# Editing a nanobody against ribosomal protein uL23

The target is large ribosomal subunit protein uL23 from Onion yellows phytoplasma, and the binder is a nanobody (VHH).

Target sequence: MNKYYDLVKAPIITELTNKLIERQNKYTFKVAKTANKVEIKKALESIFQVKVLSVNTRNVLPQFKRKGKFEGYTSGYKKAICKVAPGQKIEILANE

Starting nanobody: EVQLVESGGGLVQAGGSLRLSCVASGIDYLAPSMAWYRQPPGNERDWVATIFRNIKAYADSVKGRFTVSRDNAKNTLYLQMNSLEPEDTATYYCWDNLRKIWGQGTLVTVSS

The predicted pose of the binder on its target:
């Protein structure tokens, strides 16, 4: 059980991901880079008690960034787009 | 020993509100994932809501009417139930998803 808590890092909230929620009941999460689709499905189902119908993943590569005089690369991460069964919702709130 | 104790149930008329509490004792902190379930009379226990850190999940039947929340300083999980309907009549149970323990339940009866 504890392994699942570390596998799901944070929700990804953008205009596009909000449309996926509204239109397709799909939720987008930052997950551990080492996680596969089966592990991600099990983690979400265990954590939230929802049924996950499908998982699609994409690796997001490190990106060069400059902020003032600091330069460097972001850490890469894995993005998971997860379809949740009809009749169940996850409440994803923006930071505002 | 870890125990979960629910309270706040009772009889309420349709359209009314109740706030359920689940107090955890014998632990330093609430589990990152805590949930509410309910068991209507003569039926199986159904999932209602989950809170994982700052993310909440709901069954469609209660979304917009029920709000799960927690107060980590008091080791207490809450369920605010608004616009109650007779179909919400059930025994409500608190679930600790880390420790795999149930509370004893608190009965909610919604009269028409």
């Amino acid at each position: 059980m504890n392994k699942y808590y570390d596998l799901v890092k944070a929700p990804i909230i953008t205009e596009l991901t909000n449309k996926l929620i509204e239109r397709q009941n799909k939720y987008t999460f930052k997950v551990a880079k080492t996680a596969n689709k089966v592990e991600i499905k099990k983690a979400l189902e265990s954590i939230f008690q929802v049924k996950v119908l499908s998982v699609n993943t994409r690796n997001v590569l490190p990106q060069f960034k400059r902020k003032g005089k600091f330069e460097g690369y972001t850490s890469g991460y894995k993005k998971a787009i997860c379809k949740v069964a009809p009749g169940q919702k996850i409440e994803i709130l923006a930071n505002e | 020993e870890v125990q979960l104790v629910e309270s706040g149930g009772g009889l309420v008329q349709a359209g009314g509100s109740l706030r359920l509490s689940c107090v955890a004792s014998g632990i330093d902190y609430l589990a990152p994932s805590m949930a509410w379930y309910r068991q209507p009379p003569g039926n199986e226990r159904d999932w209602v809501a989950t809170i994982f850190r700052n993310i909440k999940a709901y069954a469609d039947s209660v979304k917009g009417r029920f709000t799960v929340s927690r107060d980590n300083a008091k080791n207490t999980l809450y369920l605010q139930m608004n616009s109650l309907e007779p179909e919400d009549t059930a025994t409500y149970y608190c679930w600790d998803n880390l420790r795999k323990i149930w509370g004893q339940g608190t009965l909610v009866t919604v009269s028409s």

Numbering runs sequentially along each chain and follows no antibody scheme. All structures and binding changes here are computed predictions, not measurements.

The starting design sits across two neighboring surfaces. On the helical one, CDR1 residues Pro32 and Ser33 rest against target Tyr5, while CDR2 residues Thr50, Phe52, Ile55 and Ala57 gather around target Phe48. CDR3 touches target Met1, Tyr5 and Ser46.

The other surface is a strand and its adjoining loop. Here binder Lys56, Tyr58 and Asp60 make backbone-to-backbone hydrogen bonds with target Glu91, Lys89 and Gly87, respectively. From the framework, Trp47 covers target Gln49, Val50 and Gln88, and Lys63 forms a salt bridge with target Glu91.

Each design carries one edit to the best design so far, the incumbent, and is compared with it.

## Ala59 to Thr

Examined for binding, the Ala59 to Thr design shows a predicted gain over the starting nanobody. This CDR2 position only grazes target Gly87, before and after. Threonine adds a hydroxyl and a methyl group, but the contacts do not explain the gain. The edit is carried forward.

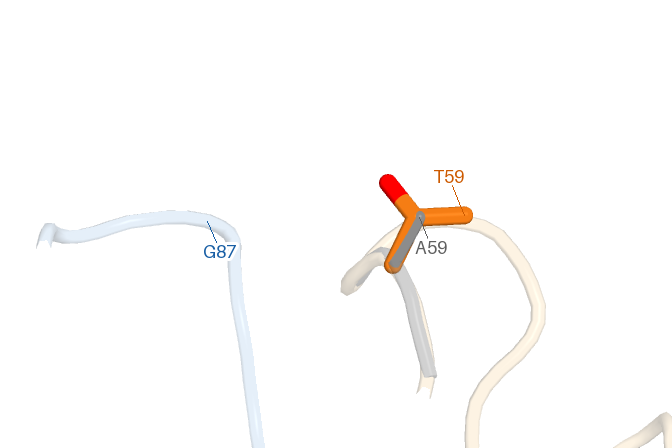
Ala59 to Thr beside target Gly87, with the old side chain gray, the new one orange and target residues blue. In every panel, a dashed line is a polar contact in that particular model; the description keeps to bonds found in a majority of the models.

## Ala57 to Glu

Think of Ala57 to Glu as a large downgrade to predicted binding. The alanine's methyl group lies against target Phe48 and Ile90, whereas the glutamate design cannot be placed with confidence. A longer, charged side chain probably fits poorly between these hydrophobic groups. Ala57 stays.

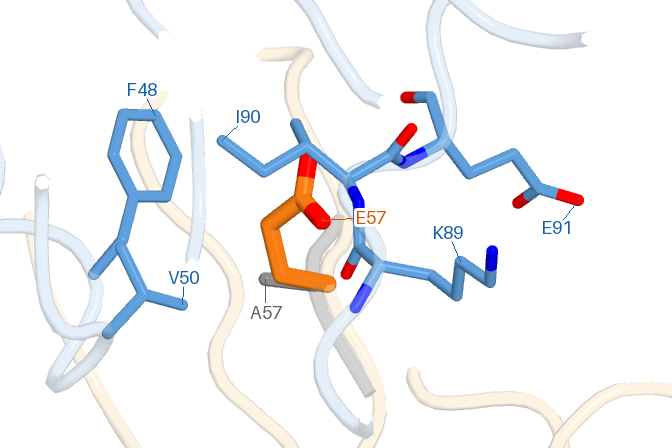
Ala57 to Glu, laid onto the incumbent's pose, with target Phe48, Val50, Lys89, Ile90 and Glu91.

## Lys56 to Leu

With Lys56 changed to Leu, predicted binding improves over the incumbent. This CDR2 position keeps its backbone hydrogen bond to target Glu91 and adds a side-chain contact with target Leu93. Binder Asn54 also gains a backbone bond to Leu93, although Ala57 loses touch with target Ile90 and Tyr58 with target Glu91. Pairing two leucines plausibly secures this end of the strand. This design becomes the incumbent.

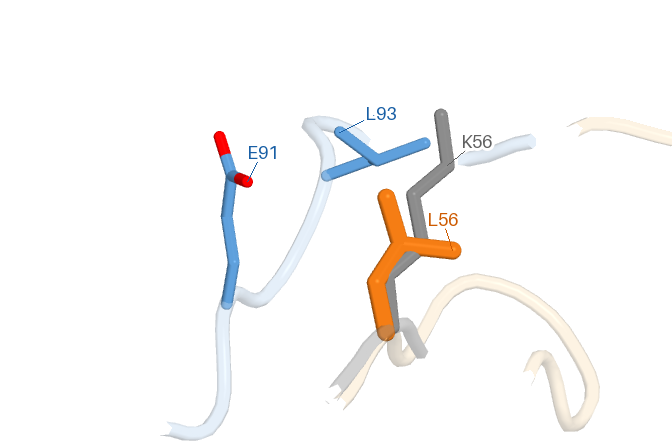
Lys56 to Leu with target Glu91 and Leu93.

## Ile55 to Asp

For Ile55 to Asp, the computed result is a large loss of binding relative to the incumbent. The isoleucine nestles among target Pro11, Phe48 and Ile92, all nonpolar. With aspartate, no reliable arrangement emerges, probably because a carboxylate would give up its water there without finding a partner. Ile55 is retained.

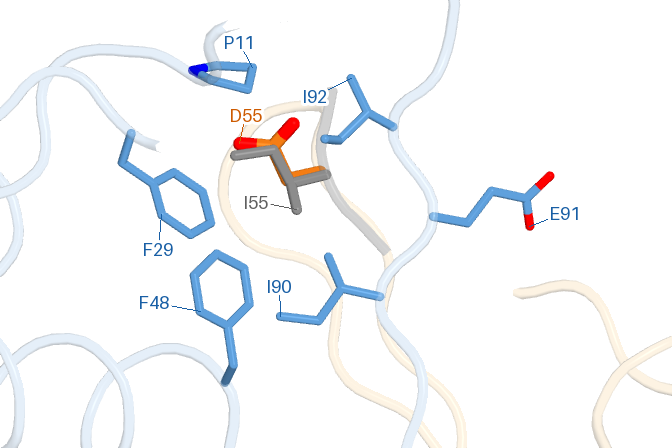
Ile55 to Asp, laid onto the incumbent's pose, with target Pro11, Phe29, Phe48, Ile90, Glu91 and Ile92.

## Asn97 to Arg

Asn97 to Arg amounts to a severe downgrade in modelled binding. In CDR3, the asparagine hydrogen-bonds to the backbone of target Ser46. Arginine can donate hydrogen bonds too, but it is charged and much longer, so it may overshoot a partner this close. Its design has no dependable placement, and Asn97 remains.

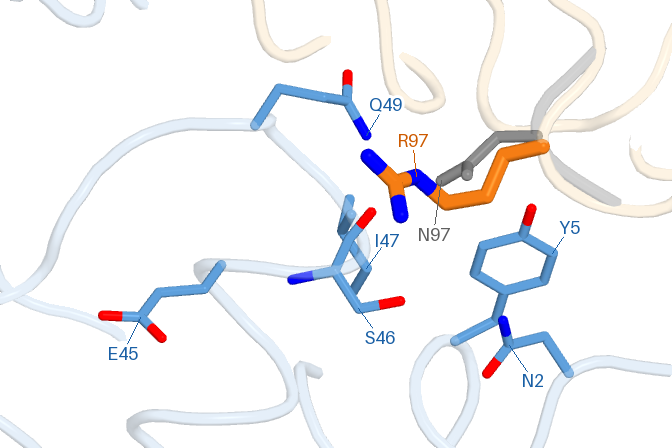
Asn97 to Arg, laid onto the incumbent's pose, with target Asn2, Tyr5, Glu45, Ser46, Ile47 and Gln49.

## Phe52 to Val

When Phe52 becomes Val, predicted binding deteriorates sharply. The CDR2 phenyl ring touches target Tyr5, Ile47 and Phe48 at once. Valine is hydrophobic but probably too short to span them, and the modelled complex becomes uncertain. The incumbent stands.

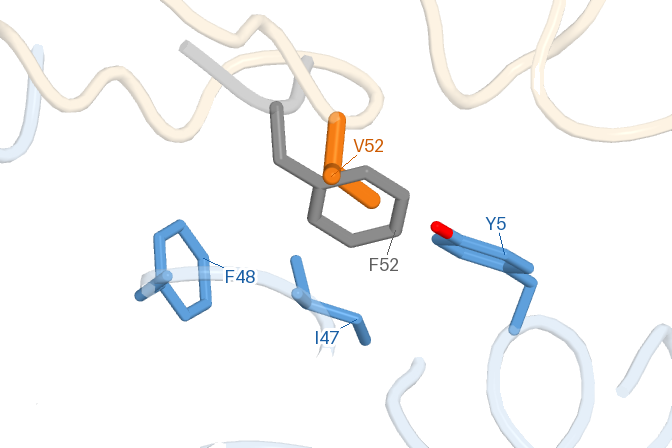
Phe52 to Val with target Tyr5, Ile47 and Phe48.

## Ala57 to Tyr

The Ala57 to Tyr design is predicted to bind far less well than the incumbent. The alanine now rests on target Phe48 alone, and tyrosine yields no trustworthy pose. Since both a charged side chain and a neutral ring do badly here, lack of room is the simplest inference. Alanine is kept.

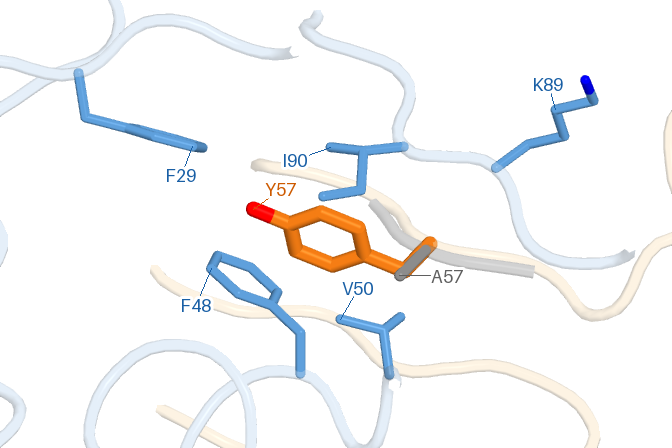
Ala57 to Tyr, laid onto the incumbent's pose, with target Phe29, Phe48, Val50, Lys89 and Ile90.

## Ser33 to Thr

Count Ser33 to Thr as a major downgrade to expected binding. This CDR1 serine lies against target Tyr5 and hydrogen-bonds to the backbone of target Ile47. Threonine keeps the hydroxyl, yet its design finds no convincing position. The extra methyl may crowd the site or turn the hydroxyl away. The edit is dropped.

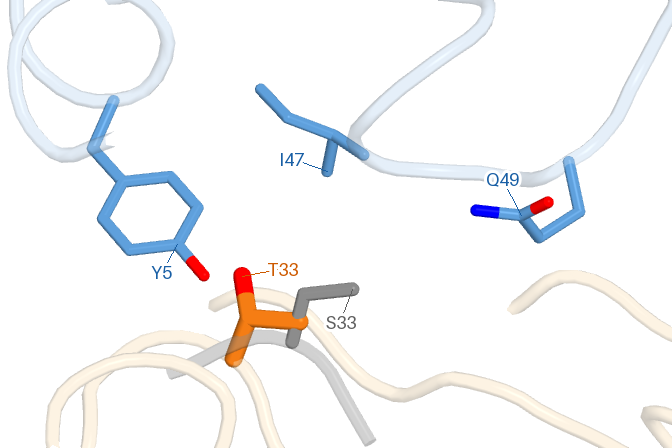
Ser33 to Thr with target Tyr5, Ile47 and Gln49.

## Leu56 to Asn

With Leu56 changed to Asn, computed binding declines from the incumbent's level. The backbone bond to target Glu91 survives, but the side-chain contact with target Leu93 disappears. Binder Ala57 and Tyr58 recover their contacts with target Ile90 and Glu91, while Arg53 loses a hydrogen bond to the backbone of target Lys9. A polar amide seems a poorer neighbor for Leu93, and Leu56 stays.

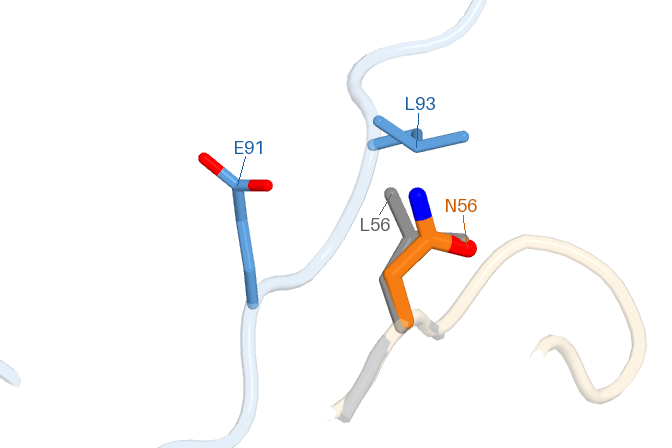
Leu56 to Asn with target Glu91 and Leu93.

## Ser33 to Leu

For Ser33 to Leu, the prediction is a large loss of binding. Leucine has no hydroxyl to offer the backbone of target Ile47, and it brings more bulk beside target Tyr5. No credible pose results. Taken with the threonine design, this suggests that the site has little space for anything larger than serine, which is retained.

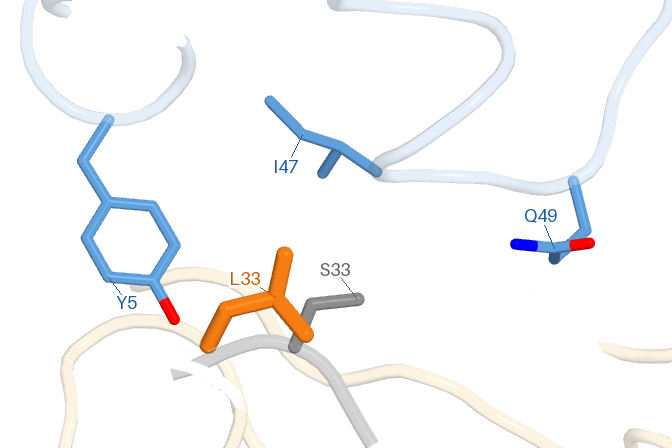
Ser33 to Leu with target Tyr5, Ile47 and Gln49.

## Phe52 to Met

Think of Phe52 to Met as a steep downgrade to predicted binding. Methionine has more reach than valine, but this design also lacks a reliable placement. A flexible chain apparently cannot replace the flat ring against target Tyr5, Ile47 and Phe48. The incumbent is unchanged.

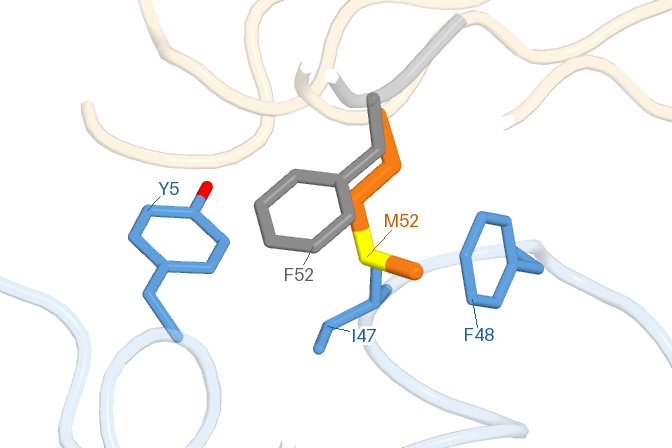
Phe52 to Met, laid onto the incumbent's pose, with target Tyr5, Ile47 and Phe48.

## Asn54 to Met

When Asn54 becomes Met, modelled binding weakens. This CDR2 asparagine hydrogen-bonds to the backbone of target Leu93 through both its main chain and its side chain. Methionine keeps the main-chain bond but trades the other for nonpolar contact, and binder Arg53 loses its bond to the backbone of target Lys9. The exposed backbone seems to prefer a polar partner, so Asn54 is kept.

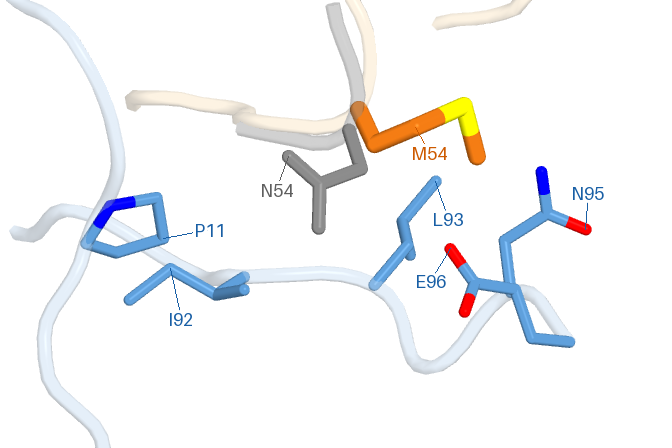
Asn54 to Met with target Pro11, Ile92, Leu93, Asn95 and Glu96.

## Phe52 to Ser

Examined for binding, the Phe52 to Ser design shows a large predicted loss. A small polar group replaces the ring that meets target Tyr5, Ile47 and Phe48, and the complex is left poorly defined. Like valine and methionine, serine probably offers too little surface to this patch. The edit is discarded.

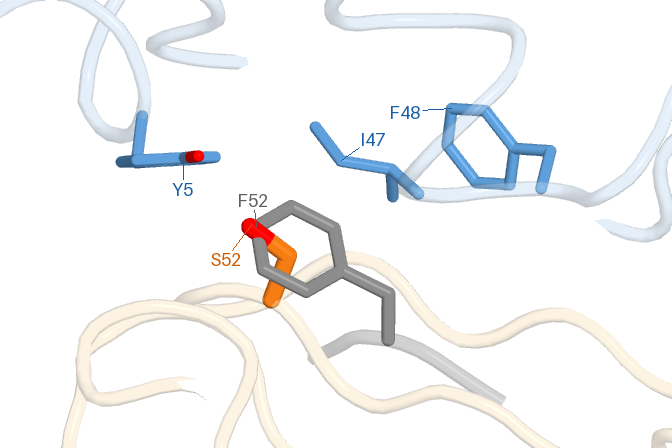
Phe52 to Ser with target Tyr5, Ile47 and Phe48.

## Phe52 to Trp

Count Phe52 to Trp as an upgrade to predicted binding. Tryptophan preserves the contacts with target Tyr5, Ile47 and Phe48 and extends to target Val8. Together, the edits at this position suggest that the patch wants an aromatic face and has room for a broader one. This design is the new incumbent.

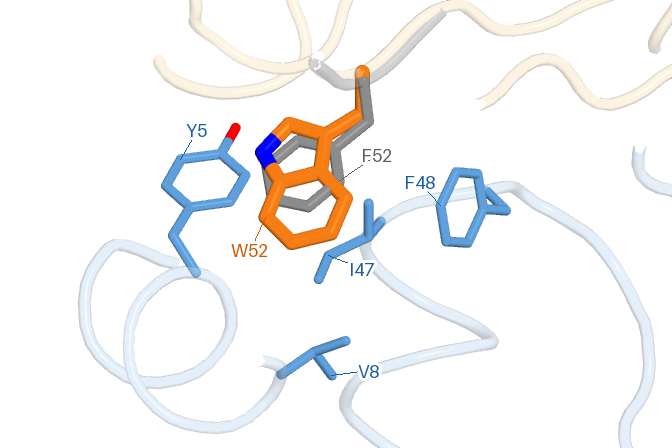
Phe52 to Trp with target Tyr5, Val8, Ile47 and Phe48.

## Tyr58 to Pro

With Tyr58 changed to Pro, expected binding falls far below the incumbent's. This CDR2 position pairs backbone to backbone with target Lys89. Proline has no amide hydrogen to donate and restricts the chain's shape, so it likely disrupts that pairing. The design cannot be docked with confidence and is set aside.

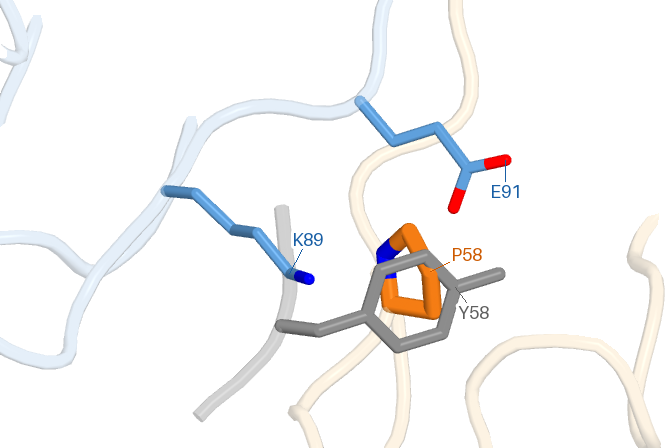
Tyr58 to Pro with target Lys89 and Glu91.

## Leu56 to Lys

For Leu56 to Lys, which restores the original residue with Trp52 now present, the result is a predicted loss of binding. The backbone bond to target Glu91 persists, but the contact with target Leu93 goes. So do binder Asn54's hydrogen bonds to Leu93 and binder Ile55's contact with target Ile92.

In exchange, binder Ala57 and Tyr58 regain target Ile90 and Glu91, and Asp60 forms a salt bridge with target Lys89. These apparently do not compensate. Leucine, favored over both lysine and asparagine, stays.

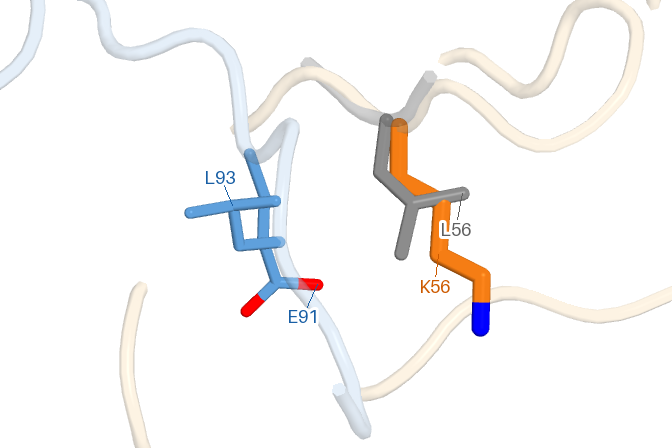
Leu56 to Lys with target Glu91 and Leu93.

## Tyr58 to His

Tyr58 to His amounts to an upgrade in computed binding. Histidine keeps the backbone bond to target Lys89 and adds side-chain contacts with Lys89 and Glu91. Binder Leu56 also comes to lean on target Glu91, while Lys63 loses its contact with target Lys89. The smaller polar ring may settle more easily between these charged neighbors while leaving the strand pairing intact. The edit is carried forward.

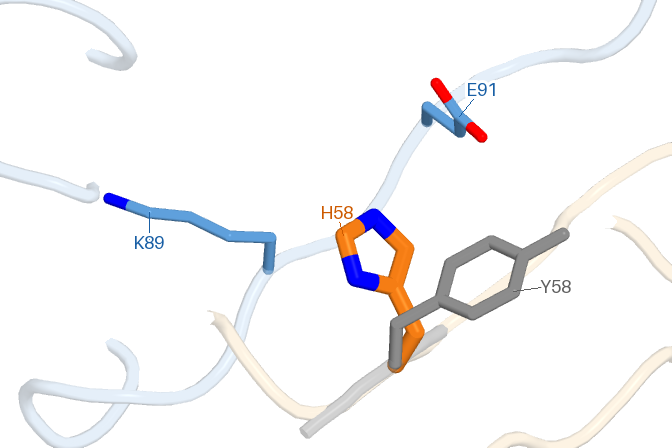
Tyr58 to His with target Lys89 and Glu91.

## Thr59 to Lys

When Thr59 becomes Lys, predicted binding holds about steady. Both residues merely brush target Gly87, which may be why a long, charged side chain is tolerated. With no clear advantage to the edit, Thr59 remains.

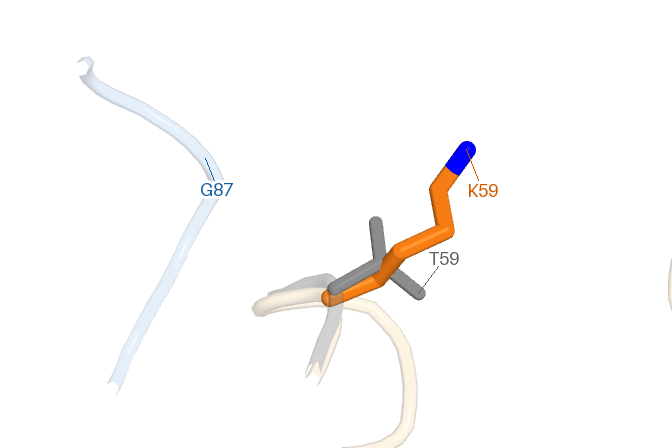
Thr59 to Lys beside target Gly87.

## Ala35 to Tyr

The Ala35 to Tyr design is predicted to bind about as well as the incumbent. In CDR1, the alanine hardly reaches target Gln49. Tyrosine lies against target Ile47 and Gln49 and hydrogen-bonds to the backbones of target Ser46 and Ile47.

Its neighbors adjust. Binder Ser33 exchanges its bond to target Ile47 for bonds to target Tyr5, Tyr37 replaces Thr50 as a hydrogen-bond partner of target Gln49, and His58 loses contact with target Glu91. Gains and losses seem to cancel, and the edit is not kept.

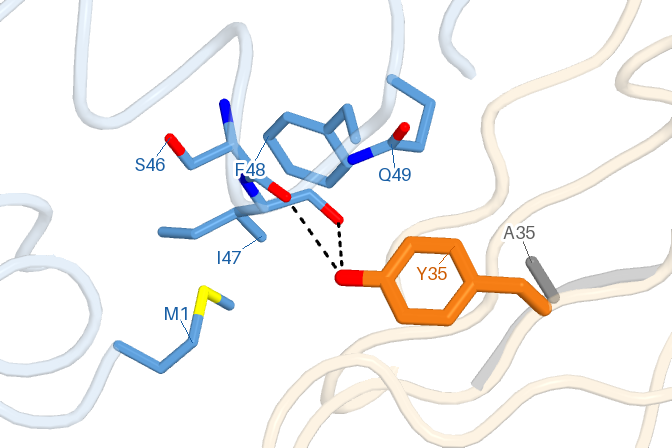
Ala35 to Tyr with target Met1, Ser46, Ile47, Phe48 and Gln49.

## The final design

The best design overall combines Phe52 to Trp, Lys56 to Leu, Tyr58 to His and Ala59 to Thr, all in CDR2. It is predicted to bind far better than the starting nanobody, and its interface is modelled with confidence.

Final sequence: EVQLVESGGGLVQAGGSLRLSCVASGIDYLAPSMAWYRQPPGNERDWVATIWRNILAHTDSVKGRFTVSRDNAKNTLYLQMNSLEPEDTATYYCWDNLRKIWGQGTLVTVSS

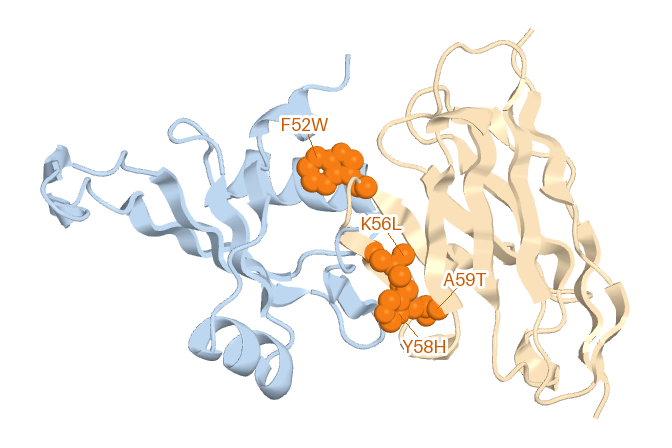
The final complex, with the target pale blue, the binder pale orange and side chains that differ from the start as orange spheres.

## What this target wants

The predictions favor a binder that covers the hydrophobic patch around target Phe48 while pairing with the neighboring strand. Binder position 52 calls for a broad aromatic ring, with tryptophan the best tried, against target Tyr5, Val8, Ile47 and Phe48. Position 55 suits a nonpolar side chain among target Pro11, Phe48 and Ile92.

Along the strand and its flanking loops, binder positions 54, 56, 58 and 60 supply backbone hydrogen bonds. The favored side chains are asparagine at 54 for the backbone of target Leu93, leucine at 56 for that residue's side chain, and histidine at 58 between target Lys89 and Glu91. Binder Ser33 and Ala57 appear to need to stay small, and Asn97 is preferred to arginine beside target Ser46. Position 59 accepts threonine or lysine, and position 35 alanine or tyrosine.

The predictions argue against a nonaromatic residue at 52, an acidic one at 55, added bulk at 33, 57 or 97, a polar side chain at 56, methionine at 54, and proline in the paired backbone at 58.